# Swapping side chains in a minibinder against a streptococcal DUF6630 protein

The target is a DUF6630 domain-containing protein from Streptococcus.

Target sequence: MRTSEIYLEIAPLLTSNQEILESLKVCFETPQTYFQEHADRYDERCIDAEDDEARLQWIGLADELLESGSFVELDWNTEKEDFLYELESLVVKYKLPLQEEWFKEDGDIPLWAQTLDQEWESRGFCLAAMDIDSDSYVLFPCQVRDLSSLITLSQKVNQRFDYAKNM

Starting binder: GVEFAALLGAGSTRAIFKVLYKALKEELPGVSSADISRAVREAHKEAAREAKNSEEYVKYLEIYYNKYLELLKQ

The predicted pose of the binder on its target:
Amino acid sequence: MRTSEIYLEIAPLLTSNQEILESLKVCFETPQTYFQEHADRYDERCIDAEDDEARLQWIGLADELLESGSFVELDWNTEKEDFLYELESLVVKYKLPLQEEWFKEDGDIPLWAQTLDQEWESRGFCLAAMDIDSDSYVLFPCQVRDLSSLITLSQKVNQRFDYAKNM
Amino acid sequence: GVEFAALLGAGSTRAIFKVLYKALKEELPGVSSADISRAVREAHKEAAREAKNSEEYVKYLEIYYNKYLELLKQ
Repeated sequence: MRTSEIYLEIAPLLTSNQEILESLKVCFETPQTYFQEHADRYDERCIDAEDDEARLQWIGLADELLESGSFVELDWNTEKEDFLYELESLVVKYKLPLQEEWFKEDGDIPLWAQTLDQEWESRGFCLAAMDIDSDSYVLFPCQVRDLSSLITLSQKVNQRFDYAKNM
Repeated sequence: GVEFAALLGAGSTRAIFKVLYKALKEELPGVSSADISRAVREAHKEAAREAKNSEEYVKYLEIYYNKYLELLKQ
């Protein structure tokens, strides 16, 4: 299966927005064209046109979903208050509970994600992460069955989706 | 070059990444942007692995900075 075909299976699991899916089709099939159209996004990450096409495709996917508000990106050492603040809009979207008292102050994102996975188990949801090989976590609420597919598909393109607790 | 104090003042890990990336680009003009970016990302990962919480943030910065100094010596 061609790399672009695998990405075209991944993207619909993450968004139903047709404008985003059309933009991502350009990213996956013609990443240099996508780079020229979105150079500011790549510049923010110190990525230029000479970078590996696989990185252009993977980062383009992340940034489309970050720009649309489907993902959040947090520094590896983010504190509890900021973690909860950034997750609030996402959990409202999926009608998932989020309570401050569940979480230890001196924890970290993987530990807090483990708590969310336990609290959301009965609803079939978890906190997922997209590994962009950076100093941050890219996080999103995800149905467990969808994350299973995302993990398998991302491995086929030598990239990583996983449970946030495993990051 | 970059001094350690610049990392302490950066305000975010992305800002640290950019500072170190730019310094290495200037000092190692024969190395590709992709290789520099990869090297700085690997330095972050080693530092984060060794210093796992906010109480160890200065240790994280020290390890990250030492890896930057190693990269300068190539």

All structures and effects on binding here are a computer model's presumably reasonable estimates, and none has been measured.

## A34Y+K52Y+Y57H

A mutant should at least equal the template, the best design so far, which is initially the starting binder. Does A34Y+K52Y+Y57H clear that bar?

Prediction: No, it falls short. Both new tyrosines sit on binder helix 3 and, like their predecessors, only graze the target: Y34 at target D51, and Y52 at target W76 and D108. On helix 4, H57 gives up a faint contact with target N77, and elsewhere binder R14 loses its backbone hydrogen bond to target D135. The added bulk brings no firm packing in return.

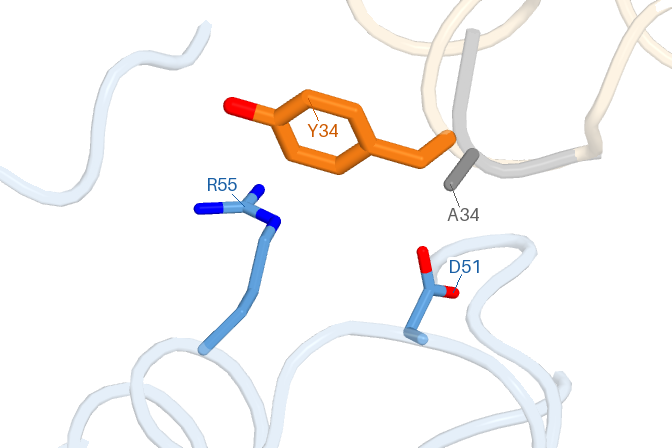
A34Y near target D51 and R55, with the old side chain gray, the new one orange and target residues blue. Each close-up shows one of several predicted models, with close polar atoms joined by dashes; the text goes by what most predictions agree on, which may be fewer bonds.

## F17K+Y21K

Does F17K+Y21K make the binder less effective than the template?

Prediction: Yes, far less effective. Both aromatic rings on binder helix 2 lie against target C46, and with lysines in their place the model cannot position the binder reliably. Losing this nonpolar cover is a plausible cause, though neither swap can be blamed alone.

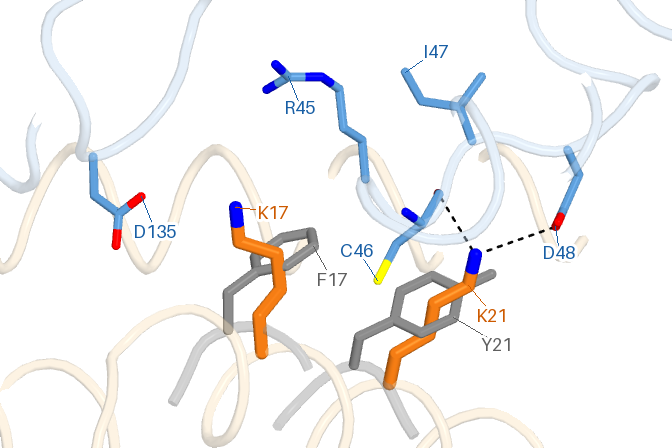
Y21K and F17K with target R45, C46, I47, D48 and D135.

## T13S+E55K

Relative to the template, should T13S+E55K raise or lower binding?

Prediction: Raise it, most likely. On binder helix 2, serine keeps threonine's hydrogen bonds to target D75 and its packing against target D135, but drops the bond to the D135 backbone. Binder loop position 55, previously out of contact, now brushes target D106. A positive charge may suit that acidic neighbor, although the two effects are not separated. This mutant becomes the template.

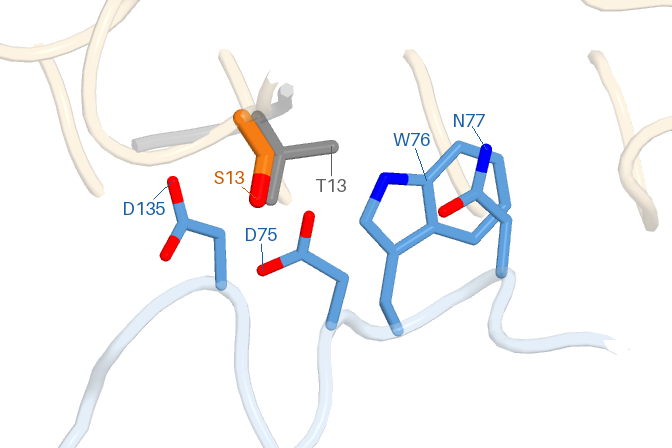
T13S with target D75, W76, N77 and D135.

## A48G+K55L

Does A48G+K55L reduce the binder's predicted affinity?

Prediction: Yes, it falls far below the template's. Binder A48 on helix 3 rests its methyl group on target W76, a contact glycine cannot keep, and L55 loses the light touch on target D106. Binder H44 also leaves W76, gaining backbone partners in target S134 and D135, while binder R41 loses its bond to the target D133 backbone. Uncovering the tryptophan probably hurts, and glycine may also loosen the helix.

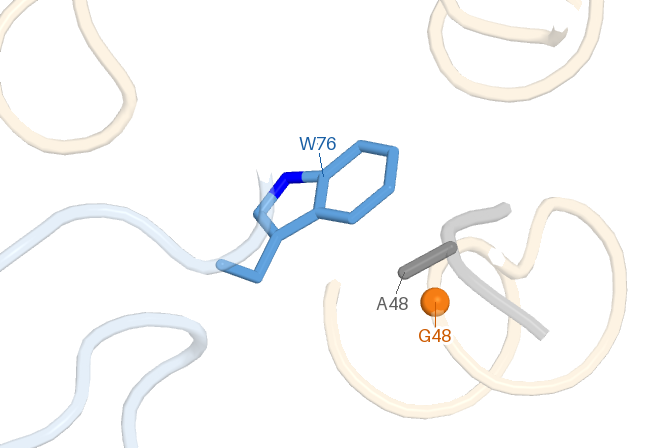
A48G beside target W76.

## K18M+A34V

What happens to binding if the template takes K18M+A34V?

Prediction: It gets weaker. On binder helix 2, methionine still lies against target C46 but cannot form lysine's salt bridge with target E44. Binder V34 packs more fully against target D51, and binder S13 and Y57 gain packing with target D75 and N77. These gains apparently do not repay the lost charge pair.

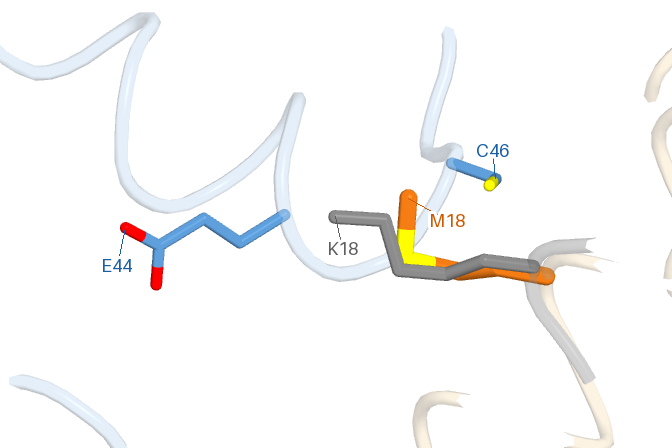
K18M with target E44 and C46.

## K18R+Y21L+R41Q

Is K18R+Y21L+R41Q at least as good as the template?

Prediction: No, it falls far short. No dependable bound arrangement emerges, so only the old contacts offer clues. Binder K18 pairs with target E44, binder Y21 covers target C46, and R41 on binder helix 3 holds target D133 by both side chain and backbone. Glutamine cannot keep that salt bridge and leucine offers less surface than tyrosine, so several losses may combine.

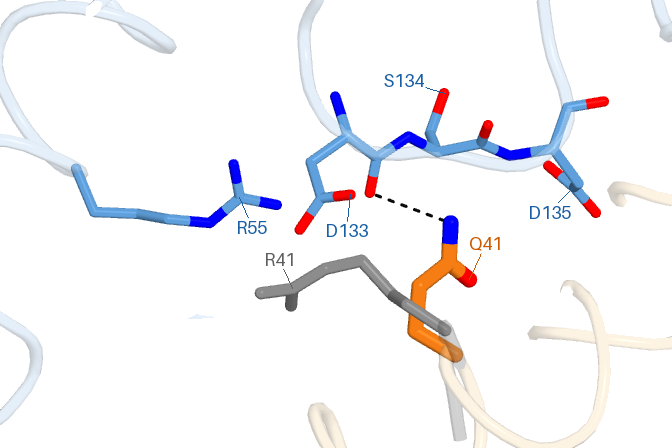
R41Q with target R55, D133, S134 and D135.

## K18R+K55E

Does K18R+K55E render the binder less effective?

Prediction: No, it is about as effective as the template, which stays in place. Binder R18 trades the salt bridge with target E44 for one with target D43, bonds to both residues' backbones and keeps touching target C46. Binder E55 loses only a glancing contact with target D106. Arginine looks like a workable substitute, which points to Y21L or R41Q as the trouble in the previous mutant.

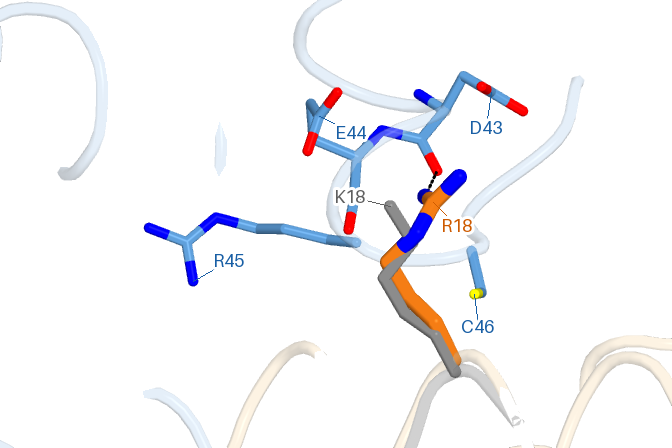
K18R with target D43, E44, R45 and C46.

## F17L+R41K+H44Y

Would F17L+R41K+H44Y be expected to raise or lower binding relative to the template?

Prediction: Lower it sharply, most likely. The swaps alter binder F17 at target C46, binder R41 at target D133, and binder H44 at target W76 and D135, and the resulting complex is too uncertain to read. Lysine keeps the charge but lacks arginine's branched hydrogen-bonding tip, while tyrosine may crowd the histidine's site. Any of the three swaps could contribute.

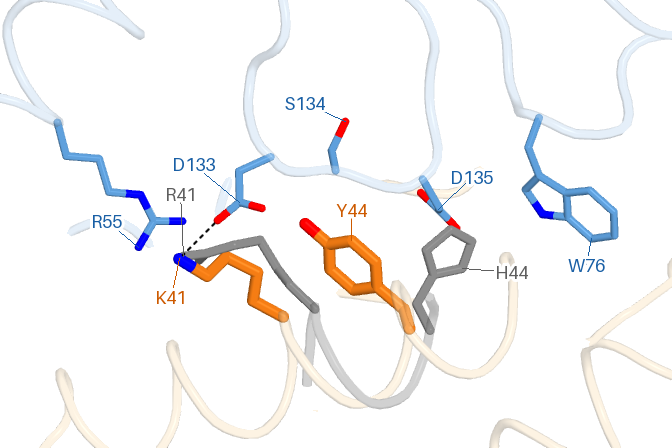
R41K and H44Y with target R55, W76, D133, S134 and D135.

## H44I

Does H44I reduce modelled affinity for the target?

Prediction: No, it raises it. On binder helix 3, isoleucine keeps histidine's contact with target D135 but leaves target W76, and the binder shifts. Binder K45 now packs against target D133 and S134, binder Y57 replaces Y60 at the tryptophan, and binder S13 stops packing against D135. This lone swap earns the credit, perhaps by seating the helix better, and enters the template.

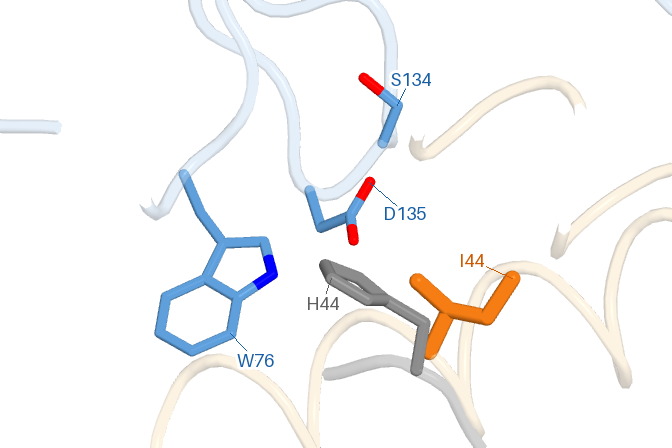
H44I with target W76, S134 and D135.

## F17K+R38K

What happens to binding with F17K+R38K?

Prediction: It is roughly unchanged, and the template is kept. Binder K17 still lies against target C46 and adds a hydrogen bond to the backbone of target R45, though it nears the positive target R55. Binder position 38 makes no lasting contact either way. Binder S37 gains a bond to the C46 backbone as binder S13 loses one to target D75. A ring at 17 thus seems dispensable here, with binder Y21 still present.

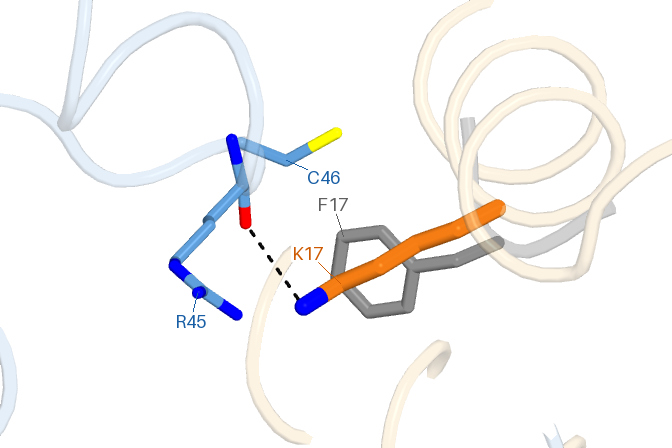
F17K with target R45 and C46.

## K18L

Does K18L meet the standard set by the template?

Prediction: No, it misses by a wide margin. Binder K18 packs against target E44 and C46 and forms a salt bridge with E44, whereas the shorter, uncharged leucine only skims C46. Binder R14 picks up a bridge to E44 without rescuing the design. Together with the methionine and arginine mutants, this suggests that position 18 needs both reach and positive charge.

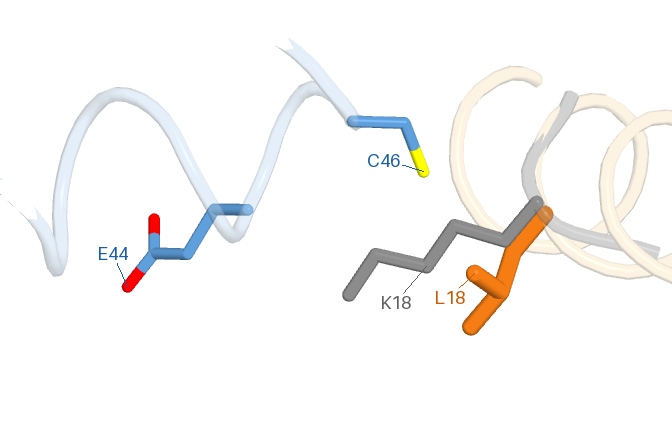
K18L with target E44 and C46.

## I44Q+K52R

Does I44Q+K52R leave the binder less effective than the template?

Prediction: No, more effective. Binder Q44 keeps isoleucine's packing against target D135, extends it to target S134 and hydrogen-bonds to the D135 backbone. Binder R52 just reaches target W76 and D108, where lysine had no stable contact. Binder Y60 takes over from Y57 at W76 and bonds to D135, although binder S13 loses a bond to target D75. An amide plausibly suits this polar loop, but R52 may share the credit. Both swaps join the template.

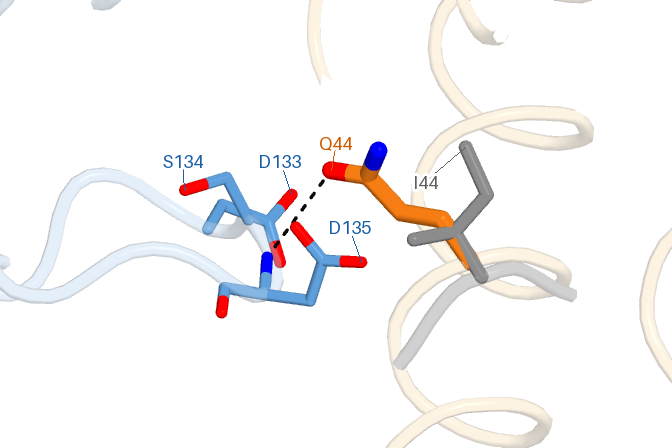
I44Q with target D133, S134 and D135.

## L28M

Should L28M raise or lower binding relative to the template?

Prediction: Neither; binding likely stays about the same. Position 28 lies in a binder loop, where neither leucine nor methionine holds on to the target. Exchanging similar nonpolar side chains there has little to act on, and the swap is not kept.

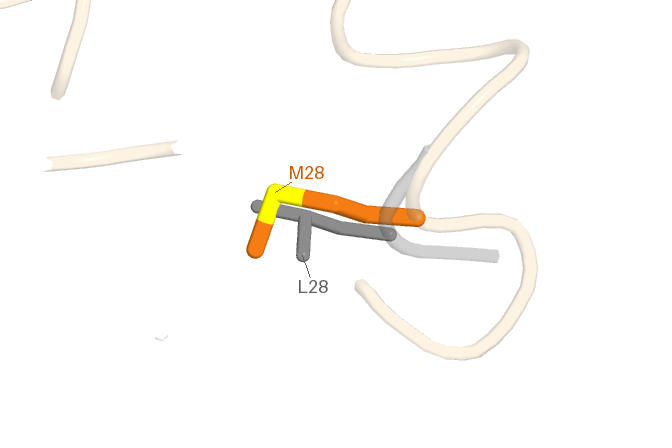
L28M, with no target residue near enough to draw.

## A6E+K67L

Does A6E+K67L reduce the computed affinity?

Prediction: No, it stays about level, and the template stands. Binder positions 6 on helix 1 and 67 on helix 4 make no persistent target contact before or after. Binder Q44 moves its hydrogen bond from the backbone of target D135 to the side chain and leaves target S134, while binder K18 regains packing with target E44, all with little net effect.

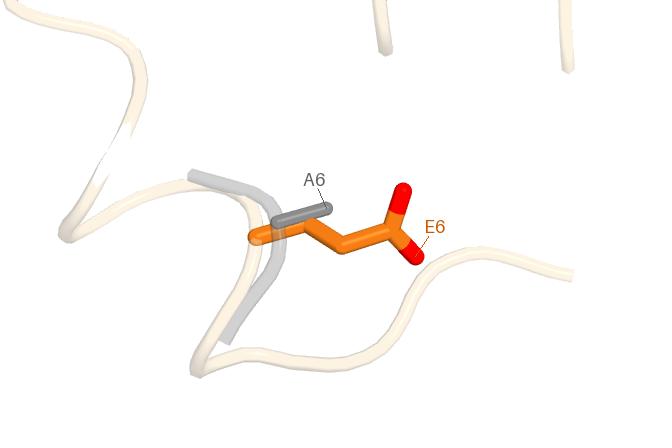
A6E, with no target residue close enough to show.

## S13T+Q44I+A48R

How does binding respond if the template takes S13T+Q44I+A48R?

Prediction: It gets much weaker. Binder T13 adds contacts with target D75, and binder R48 stays on target W76 while gaining a salt bridge to target D135 and a hydrogen bond to target Y137. However, binder I44 loses glutamine's bond to the D135 backbone and its touch on target S134. Binder R41, K45 and A51 also lose packing with target R55, S134 and W76, respectively. The contacts do not fully explain so large a drop; perhaps arginine is too bulky for the alanine's place, though the other swaps also undo parts of earlier improvements.

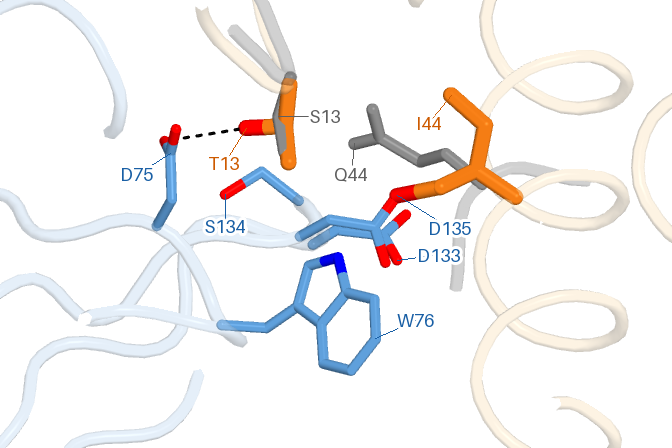
S13T and Q44I with target D75, W76, D133, S134 and D135.

## A10I+S37Q

Does A10I+S37Q do at least as well as the template?

Prediction: Yes, it roughly matches it, without replacing it. Binder loop position 10 remains out of contact. On helix 3, where serine only grazes target C46, the longer Q37 packs against target C46 and I47 and bonds to the target R45 backbone. The extra contacts bring no clear benefit, possibly because pinning down a flexible side chain has a cost.

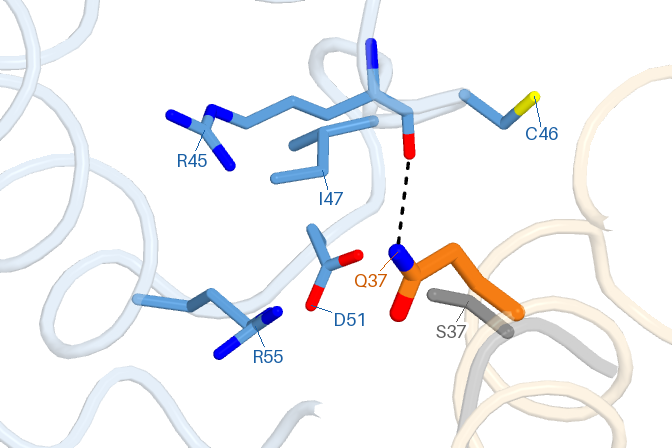
S37Q with target R45, C46, I47, D51 and R55.

## V40L+E56S+Y57F

Does V40L+E56S+Y57F make the template less effective at binding?

Prediction: No, more effective. The swapped residues' own contacts explain little: binder L40 stays off the target, S56 newly brushes target W76, and F57 grazes target N77 as tyrosine did. Nearby, binder K55 now packs against N77 and bonds to the target T78 backbone, while binder Y60 replaces A48 in packing against target D135. The benefit may be indirect, through a resettled binder loop or less negative charge near an acidic surface. All three swaps are carried forward.

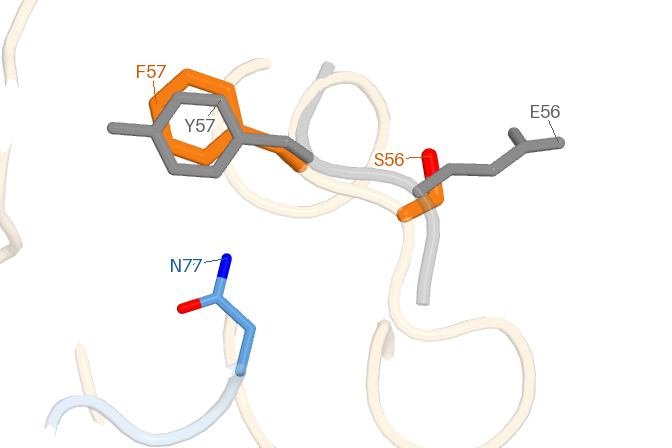
Y57F and E56S near target N77.

## R14K+K45H

Is R14K+K45H expected to raise or lower binding relative to the template?

Prediction: Lower it, most likely. On binder helix 2, K14 preserves arginine's salt bridge with target E73. On helix 3, H45 hydrogen-bonds to target D133 and the target S134 backbone but lacks lysine's salt bridge with D133. Binder R41 also loses its bond to the D133 backbone, and binder A34 its packing with target D51. Replacing a positive charge with a mostly neutral ring is the likelier cause, though it is not tested alone.

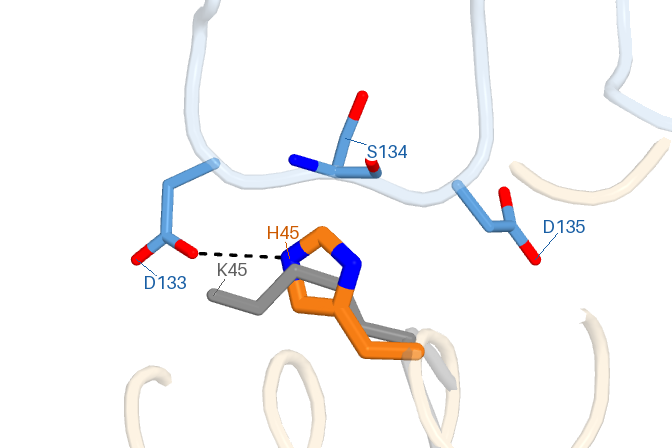
K45H with target D133, S134 and D135.

## The resulting design

The best design is the template formed by V40L+E56S+Y57F. It differs from the starting binder by T13S+V40L+H44Q+K52R+E55K+E56S+Y57F and is predicted to bind far better.

Final binder: GVEFAALLGAGSSRAIFKVLYKALKEELPGVSSADISRALREAQKEAAREARNSKSFVKYLEIYYNKYLELLKQ

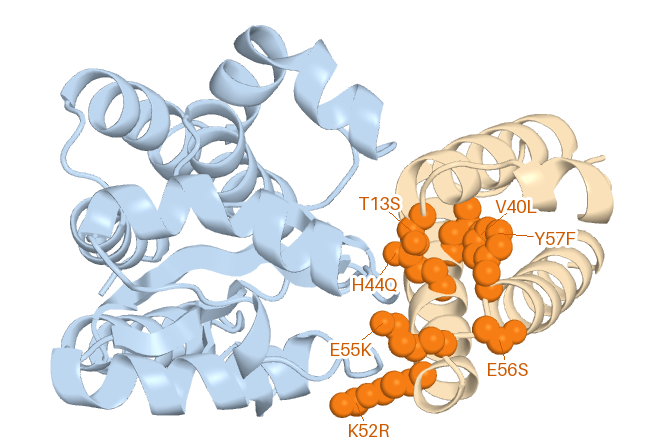
The whole final complex, with the target pale blue, the binder pale orange and side chains that differ from the start as orange spheres.

## What this target wants

The predictions favor positive side chains facing the target's acids: binder R14, K18 and R52 pair with target E73, E44 and D108, respectively, and binder R41 and K45 with target D133. The evidence is clearest at binder position 18, where lysine or arginine serves and nonpolar replacements fare poorly. Binder R41 and K45 look worth keeping, though each is only changed alongside other swaps.

They also favor nonpolar cover for target C46 from binder F17 and Y21, with lysine tolerated at 17 when Y21 remains, and close packing on target W76 from binder A48, A51 and Y60. Polar side chains suit the surface around target D75 and D135: serine at binder position 13 and glutamine at 44, where isoleucine also beats histidine. Binder K55 adds hydrogen bonds to the backbones of target T78 and G107.

The predictions argue against removing the charge at binder positions 18 or 45, replacing both helix 2 rings with lysine, or putting glycine or arginine at 48, although only K18L is isolated among these. Extra contacts alone are a poor guide, since a mutant can gain them and still be predicted to bind no better, or much worse.